# Side-chain changes in a minibinder for a NUDIX hydrolase

An arginine near the start of the target's chain offers its positive charge right beside a patch of aromatic and aliphatic side chains. The target is a NUDIX hydrolase from Bacillaceae, and the starting design is a helical minibinder of 73 residues that covers both features.

Target sequence: MKVRQAVGAIVRVGKEYILILKTKINTTEGKKVIQGEWDFIKGGVEKTDSTPCEAVLRELKEETGKDTFYVIKEYEEKISFNFPQGIAGKVGYDSQVTTMFLMEYKGDIKDWLPQDDEIGEIGIFKKEEVLRKLAHEESREYFKKHCL

Starting binder: SLQALFDEALRRMLLRAPPEKRQIVIDVMRDFAREHGLPFREDGAPAGDDDSDDPAAEAQVREYQRYMFQFLN

Computed backbone of the complex, before any changes:
Amino acid sequence: MKVRQAVGAIVRVGKEYILILKTKINTTEGKKVIQGEWDFIKGGVEKTDSTPCEAVLRELKEETGKDTFYVIKEYEEKISFNFPQGIAGKVGYDSQVTTMFLMEYKGDIKDWLPQDDEIGEIGIFKKEEVLRKLAHEESREYFKKHCL
Amino acid sequence: SLQALFDEALRRMLLRAPPEKRQIVIDVMRDFAREHGLPFREDGAPAGDDDSDDPAAEAQVREYQRYMFQFLN
Repeated sequence: MKVRQAVGAIVRVGKEYILILKTKINTTEGKKVIQGEWDFIKGGVEKTDSTPCEAVLRELKEETGKDTFYVIKEYEEKISFNFPQGIAGKVGYDSQVTTMFLMEYKGDIKDWLPQDDEIGEIGIFKKEEVLRKLAHEESREYFKKHCL
Repeated sequence: SLQALFDEALRRMLLRAPPEKRQIVIDVMRDFAREHGLPFREDGAPAGDDDSDDPAAEAQVREYQRYMFQFLN
């Protein structure tokens, strides 16, 4: 049984939350700019990561160019699921387990610039705006359960 | 319609996919399209104007989208 390990970051700046907006897709003719979708910063755990915490810090650095993130907590509830049979063979995993973190950004928010060519914007939102911004049901349900 | 839902799901998956995972998305969705007799475009552009409903297949598209999004991050 092959399990994909992943991490996700719910990032706070004071009482507000940071989300990223992806606006570009790769095509055979290069990248196209399309209507974007807001989400938390997430990514897979790589073989060079010693822990999920190291993986989430690496992902945050890759996406934002910043390294002034501090772990407030690692949530006990992980997101886990089995891939449907029609998908599992193609993705090379039977299931996925995602470790979620609550993070605090301690740097200057005026220095924020997108660092990933696929990201069009980084945004800071009040708690009550986050659910309206999150495009994916899994992200909305997790935020609702753990952060409201 | 099934065709509209499928095309939108493919577009959204391609939005999320890093370059190295694009072919995986294409392979998954091509197999789905073949199984259900749907025209298919690899770039996620609308592939047809069939207005047919198929609630079971539509539910499966939503399931595929849900789980593929988790993999594509």

All structures here are predictions, and every verdict on binding is computed from their interfaces, not measured.

That arginine, target R4, hydrogen-bonds to the backbone at the binder's C-terminal end. Binder helix 3 lies along target F81, F83, P84, I87, V91 and Y93, helix 2 meets target K90 and V91, and helix 1 reaches a loop region that includes target I34 and E37. Each candidate makes one change to the running best, initially the starting design, and is compared with it.

## N73→Q

The binder's terminal residue, N73, hydrogen-bonds through its backbone to target R4. What happens when glutamine lengthens the side chain by one carbon?

The candidate is more likely to bind, by the model, and becomes the running best. Q73 keeps the backbone bond and also touches target K42, so the extra reach probably accounts for the gain.

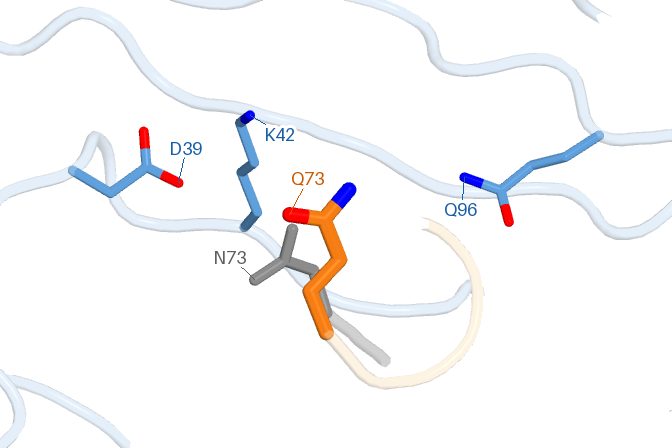
N73→Q near target D39, K42 and Q96, with the old side chain in gray, the new one in orange and target residues in blue. Throughout, dashed lines are the polar contacts of just the one model drawn; some don't hold up in repeat predictions, and the text doesn't count them.

## F71→M

F71, in binder helix 3, nestles among target R4, F83, V91 and Y93, and its backbone hydrogen-bonds to R4. Can methionine stand in for it?

By the model, binding is less likely, and F71 stays. M71 touches the same residues, but the backbone bond disappears, as does the contact between binder M68 and target V91. A flexible chain may seat this end of the helix less firmly than a flat ring.

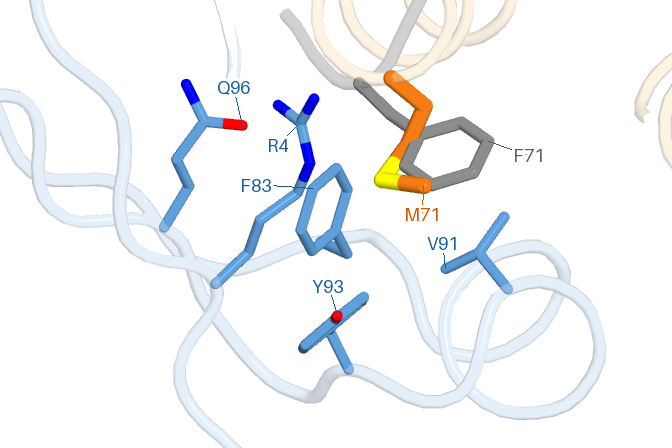
F71→M among target R4, F83, V91, Y93 and Q96.

## D51→E

D51 sits in a binder loop and has no lasting contact with the target. Does a longer acidic side chain matter here?

The predicted chance of binding is about the same, and the change is not kept. E51 finds no steady partner either, as might be expected of a similar residue away from the interface.

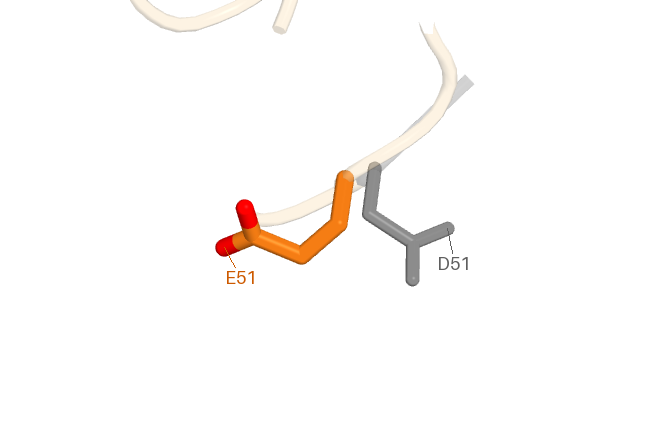
D51→E, with the old binder overlaid on the new pose and no target residue near enough to draw.

## E63→Q

E63, in binder helix 3, rests against target P84. What does removing its charge do?

The model finds this candidate about as likely to bind, so E63 remains. Q63 still meets P84. Proline has no charge to pair with, which suggests that the contact relies on the shape the two side chains share.

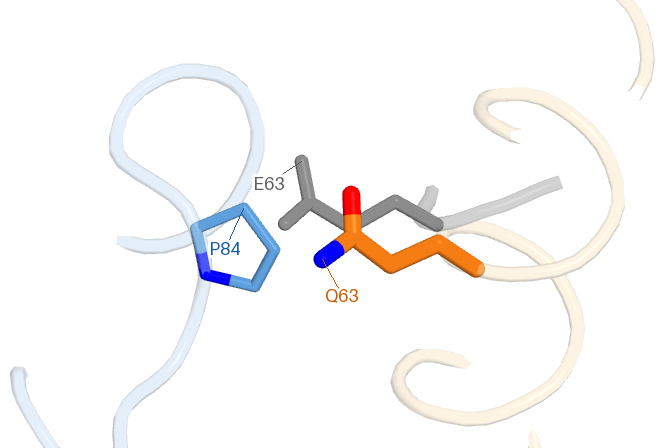
E63→Q beside target P84.

## M68→F

M68, in binder helix 3, lies against target I87 and V91. How does phenylalanine fare on this nonpolar surface?

It leaves the design less likely to bind, by the model, and is dropped. F68 touches both residues and helix 1 gains contacts, but binder I24 loses target V91. The rigid ring may crowd a spot that helices 2 and 3 share.

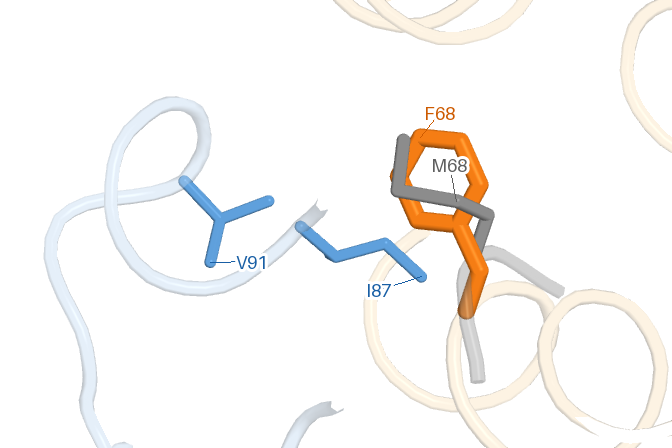
M68→F against target I87 and V91.

## F71→E

Binder F71 touches the positively charged target R4 as well as F83, V91 and Y93. What follows if it becomes a negatively charged glutamate?

Binding becomes far less likely, by the model, and F71 is retained. The complex cannot be placed with confidence, so no new contacts can be read from it. Burying a charge among nonpolar groups plausibly costs more than any attraction to R4 repays.

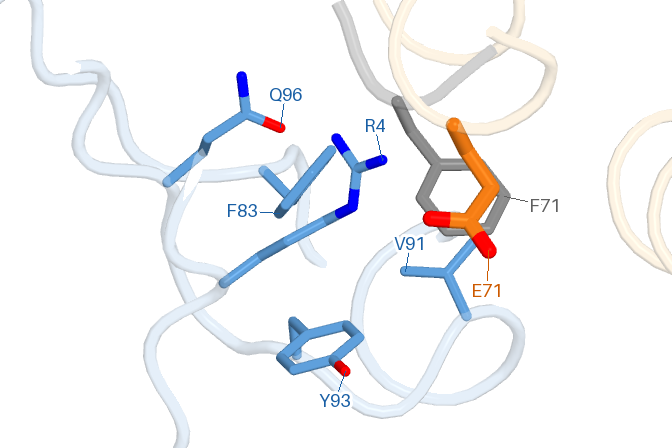
F71→E with target R4, F83, V91, Y93 and Q96.

## I24→V

I24, in binder helix 2, contacts target K90 and V91. What is the effect of valine, which is one carbon smaller?

The modelled likelihood of binding is essentially unchanged, and I24 stays. V24 keeps both contacts, while binder R16 adds a hydrogen bond to the backbone of target K22. The missing carbon appears to be dispensable.

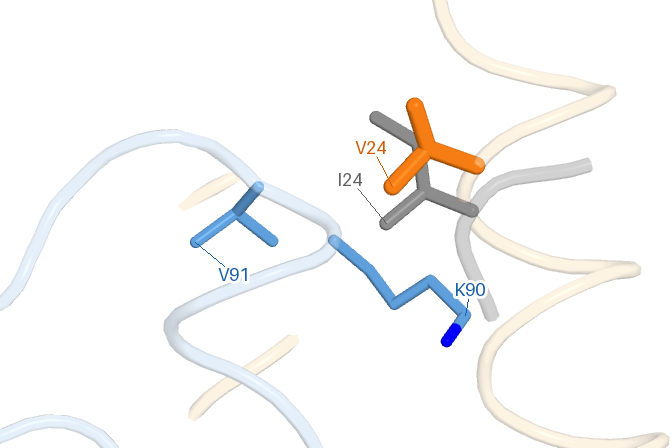
I24→V next to target K90 and V91.

## I24→L

Leucine has the same atoms as binder I24 but branches farther from the backbone. How does it do against target K90 and V91?

This candidate is less likely to bind, by the model, and is set aside. L24 touches both residues and helix 1 gains contacts, yet binder M68 loses target V91. Isoleucine and valine branch close to the backbone, and that shape may leave more room for M68.

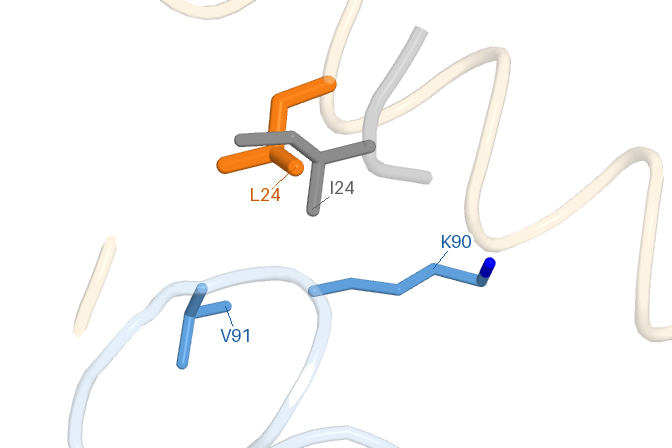
I24→L next to target K90 and V91.

## I24→F

What if the binder presents an aromatic ring to target K90 and V91 in place of I24?

The model rates binding as less likely, so isoleucine remains. F24 reaches both residues, but the pose shifts. Despite new contacts with target K22, T23 and T27, binder D27 and D31 lose target K90, and binder M68 again loses V91. As with leucine, bulk farther from the backbone seems to displace the neighbours.

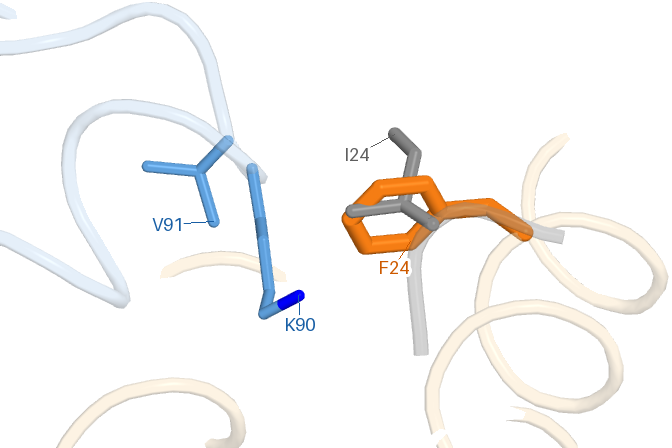
I24→F next to target K90 and V91.

## Y64→R

In the running best, Y64 of binder helix 3 covers target G86 and I87. How does arginine compare?

The two designs are about equally likely to bind, by the model, and Y64 is kept. R64 gives up G86 but still touches I87, perhaps through its hydrocarbon stem. An aromatic ring is apparently not required here.

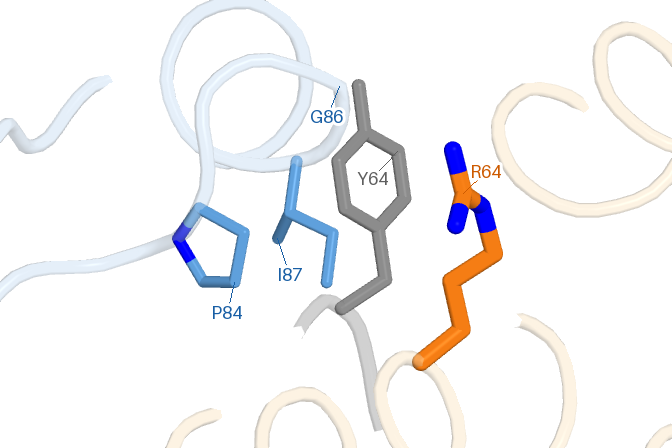
Y64→R near target P84, G86 and I87.

## D27→Y

D27, in binder helix 2, lies against target K90. What comes of trading its carboxylate for a tyrosine ring?

The candidate is less likely to bind, by the model, and goes no further. Y27 still touches K90 and a few contacts appear elsewhere, but binder I24 loses its contact with that lysine. The ring may get in the way, and it also removes a negative charge from beside a positive one.

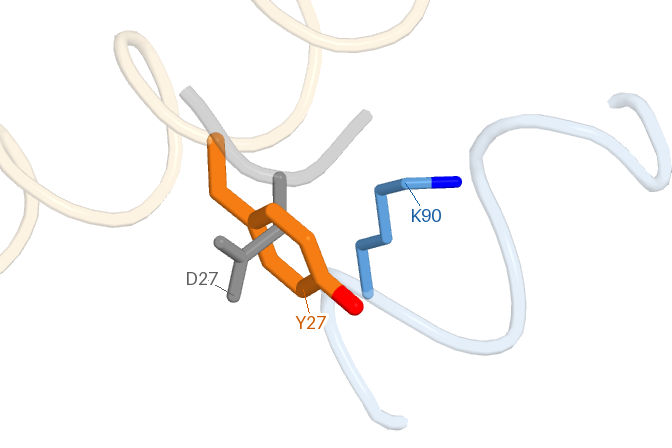
D27→Y beside target K90.

## Y64→M

Methionine offers a flexible, nonpolar alternative to binder Y64, which touches target G86 and I87. How does it turn out?

By the model, the design is less likely to bind, and tyrosine stays. M64 keeps only I87, just as arginine does, so losing G86 cannot be the whole explanation. Binder E63 also loses target P84 and binder M68 loses I87. Helix 3 may sit differently, though gains elsewhere leave the cause uncertain.

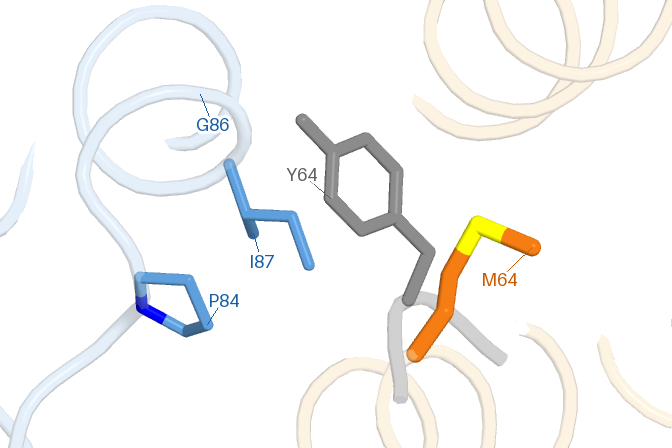
Y64→M near target P84, G86 and I87.

## R16→M

In the running best, R16 of binder helix 1 forms a salt bridge with target E37. What happens when neutral methionine replaces it?

The model makes this candidate more likely to bind, and it becomes the running best. M16 only grazes target T23. Binder R12 gains target I34 and binder F69 gains T23, while R12 loses its own salt bridge to E37 and binder Q73 loses target K42. These contacts do not clearly explain the gain. Relief of repulsion is one possibility, since R16 lies near target K22 in the starting design.

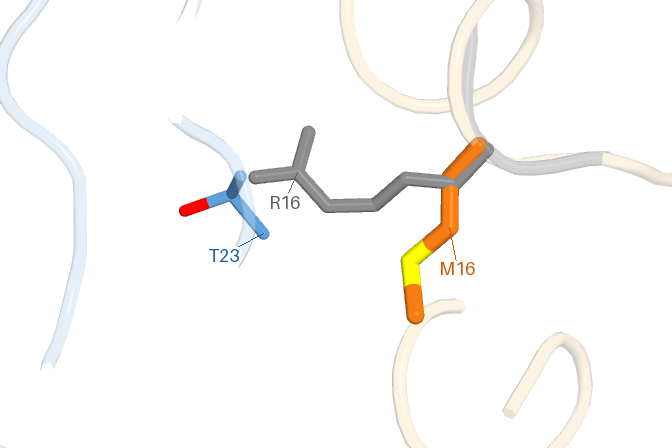
R16→M near target T23, with the old binder overlaid on the new pose.

## F71→L

Binder F71 now touches target F83, V91 and Y93, with its backbone still bonded to R4. Is leucine an adequate hydrophobic substitute?

It makes binding far less likely, by the model, and is discarded. L71 touches R4, F83 and V91 but loses Y93 and the backbone bond. Binder I24 and M68 both lose target V91, and binder Y64 loses G86. Together with the methionine and glutamate results, this suggests that the pocket favors the size and flatness of an aromatic ring.

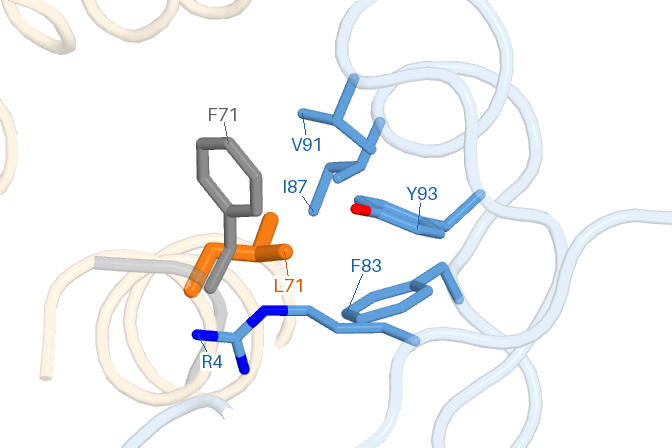
F71→L among target R4, F83, I87, V91 and Y93.

## L15→A

L15, in binder helix 1, touches target I25 in the running best. What does trimming it to alanine do?

The predicted likelihood of binding holds about level, and L15 is retained. A15 still meets I25. Binder R12 regains its salt bridge to target E37, binder Q70 hydrogen-bonds to target E138, and binder Q73 returns to target K42. Either leucine's bulk adds little or these gains offset its loss.

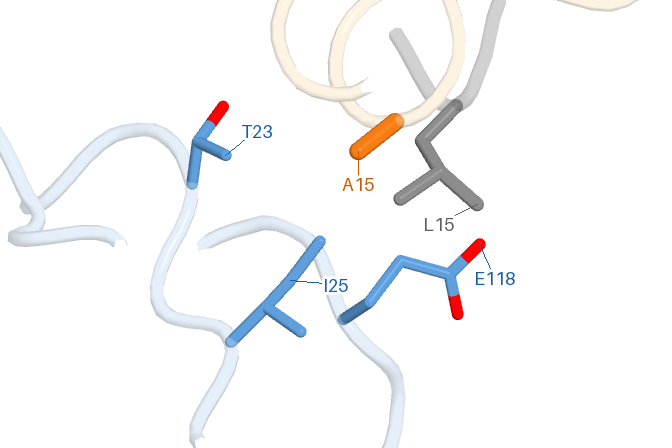
L15→A near target T23, I25 and E118.

## R66→N

R66, in binder helix 3, forms a salt bridge with target E138. How does the shorter, neutral asparagine fare?

Binding is about as likely as before, by the model, so R66 stays. N66 hydrogen-bonds to target H136 instead. Binder R12, F71 and Q73 also gain contacts with target E37, R4 and K42, respectively. The salt bridge seems replaceable, perhaps because these interactions compensate.

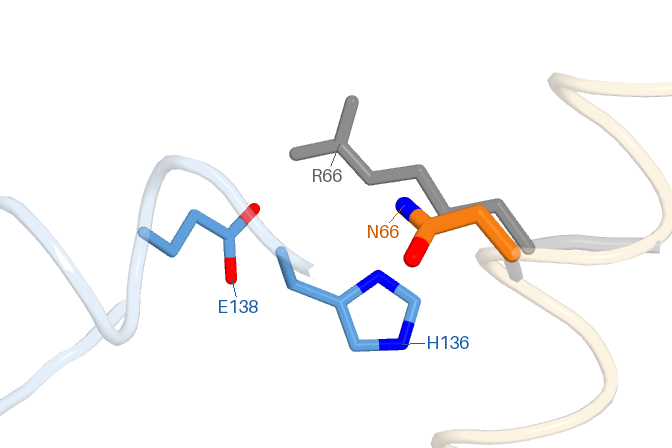
R66→N beside target H136 and E138.

## F69→Y

F69, in binder helix 3, touches target T23 in the running best. What does adding a hydroxyl to its ring do?

The candidate is more likely to bind, by the model, and the change is kept. Y69 lies against target K22 and H136 and hydrogen-bonds to target D39. Binder R11, F71 and Q73 gain contacts with target I34, R4 and K42, respectively. Tyrosine probably suits this polar region because it keeps the ring while offering the carboxylate a hydrogen-bond donor.

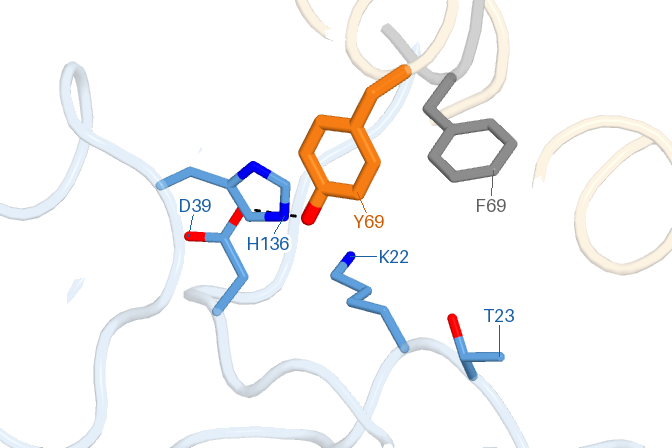
F69→Y among target K22, T23, D39 and H136.

## The resulting design

The best design overall carries N73→Q/R16→M/F69→Y. By the model, it is far more likely to bind than the starting design, and its interface is predicted with confidence.

Final binder: SLQALFDEALRRMLLMAPPEKRQIVIDVMRDFAREHGLPFREDGAPAGDDDSDDPAAEAQVREYQRYMYQFLQ

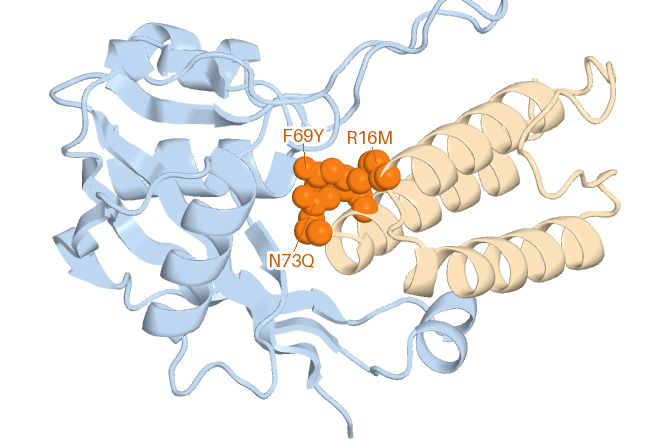
The whole final complex, with the target in pale blue, the binder in pale orange and the side chains that differ from the start as orange spheres.

## What this target wants from a binder

The predictions favor an interface built around binder helix 3. They prefer phenylalanine at binder position 71, among target R4, F83, V91 and Y93, with the nearby backbone free to hydrogen-bond to R4. Binder Y67 and Q70 also line the target's aromatic patch, though neither is varied here.

Around target I87, K90 and V91, fit appears to matter more than bulk. The favored binder residues are methionine at 68, isoleucine or valine at 24, and aspartate at 27, with D31 forming a salt bridge to K90. Position 64 accepts tyrosine or arginine.

On the polar side, the predictions favor binder tyrosine at 69 to reach target D39, glutamine at 73 to reach target K42, and methionine over arginine at 16. Binder positions 15, 51, 63 and 66 tolerate the substitutes tried.

The changes to avoid, by the model, are non-aromatic residues at binder position 71, rings at 24, 27 or 68, leucine at 24 and methionine at 64. Several of these keep their own contacts while their neighbours lose theirs, so a side chain is best judged by its effect on the whole patch.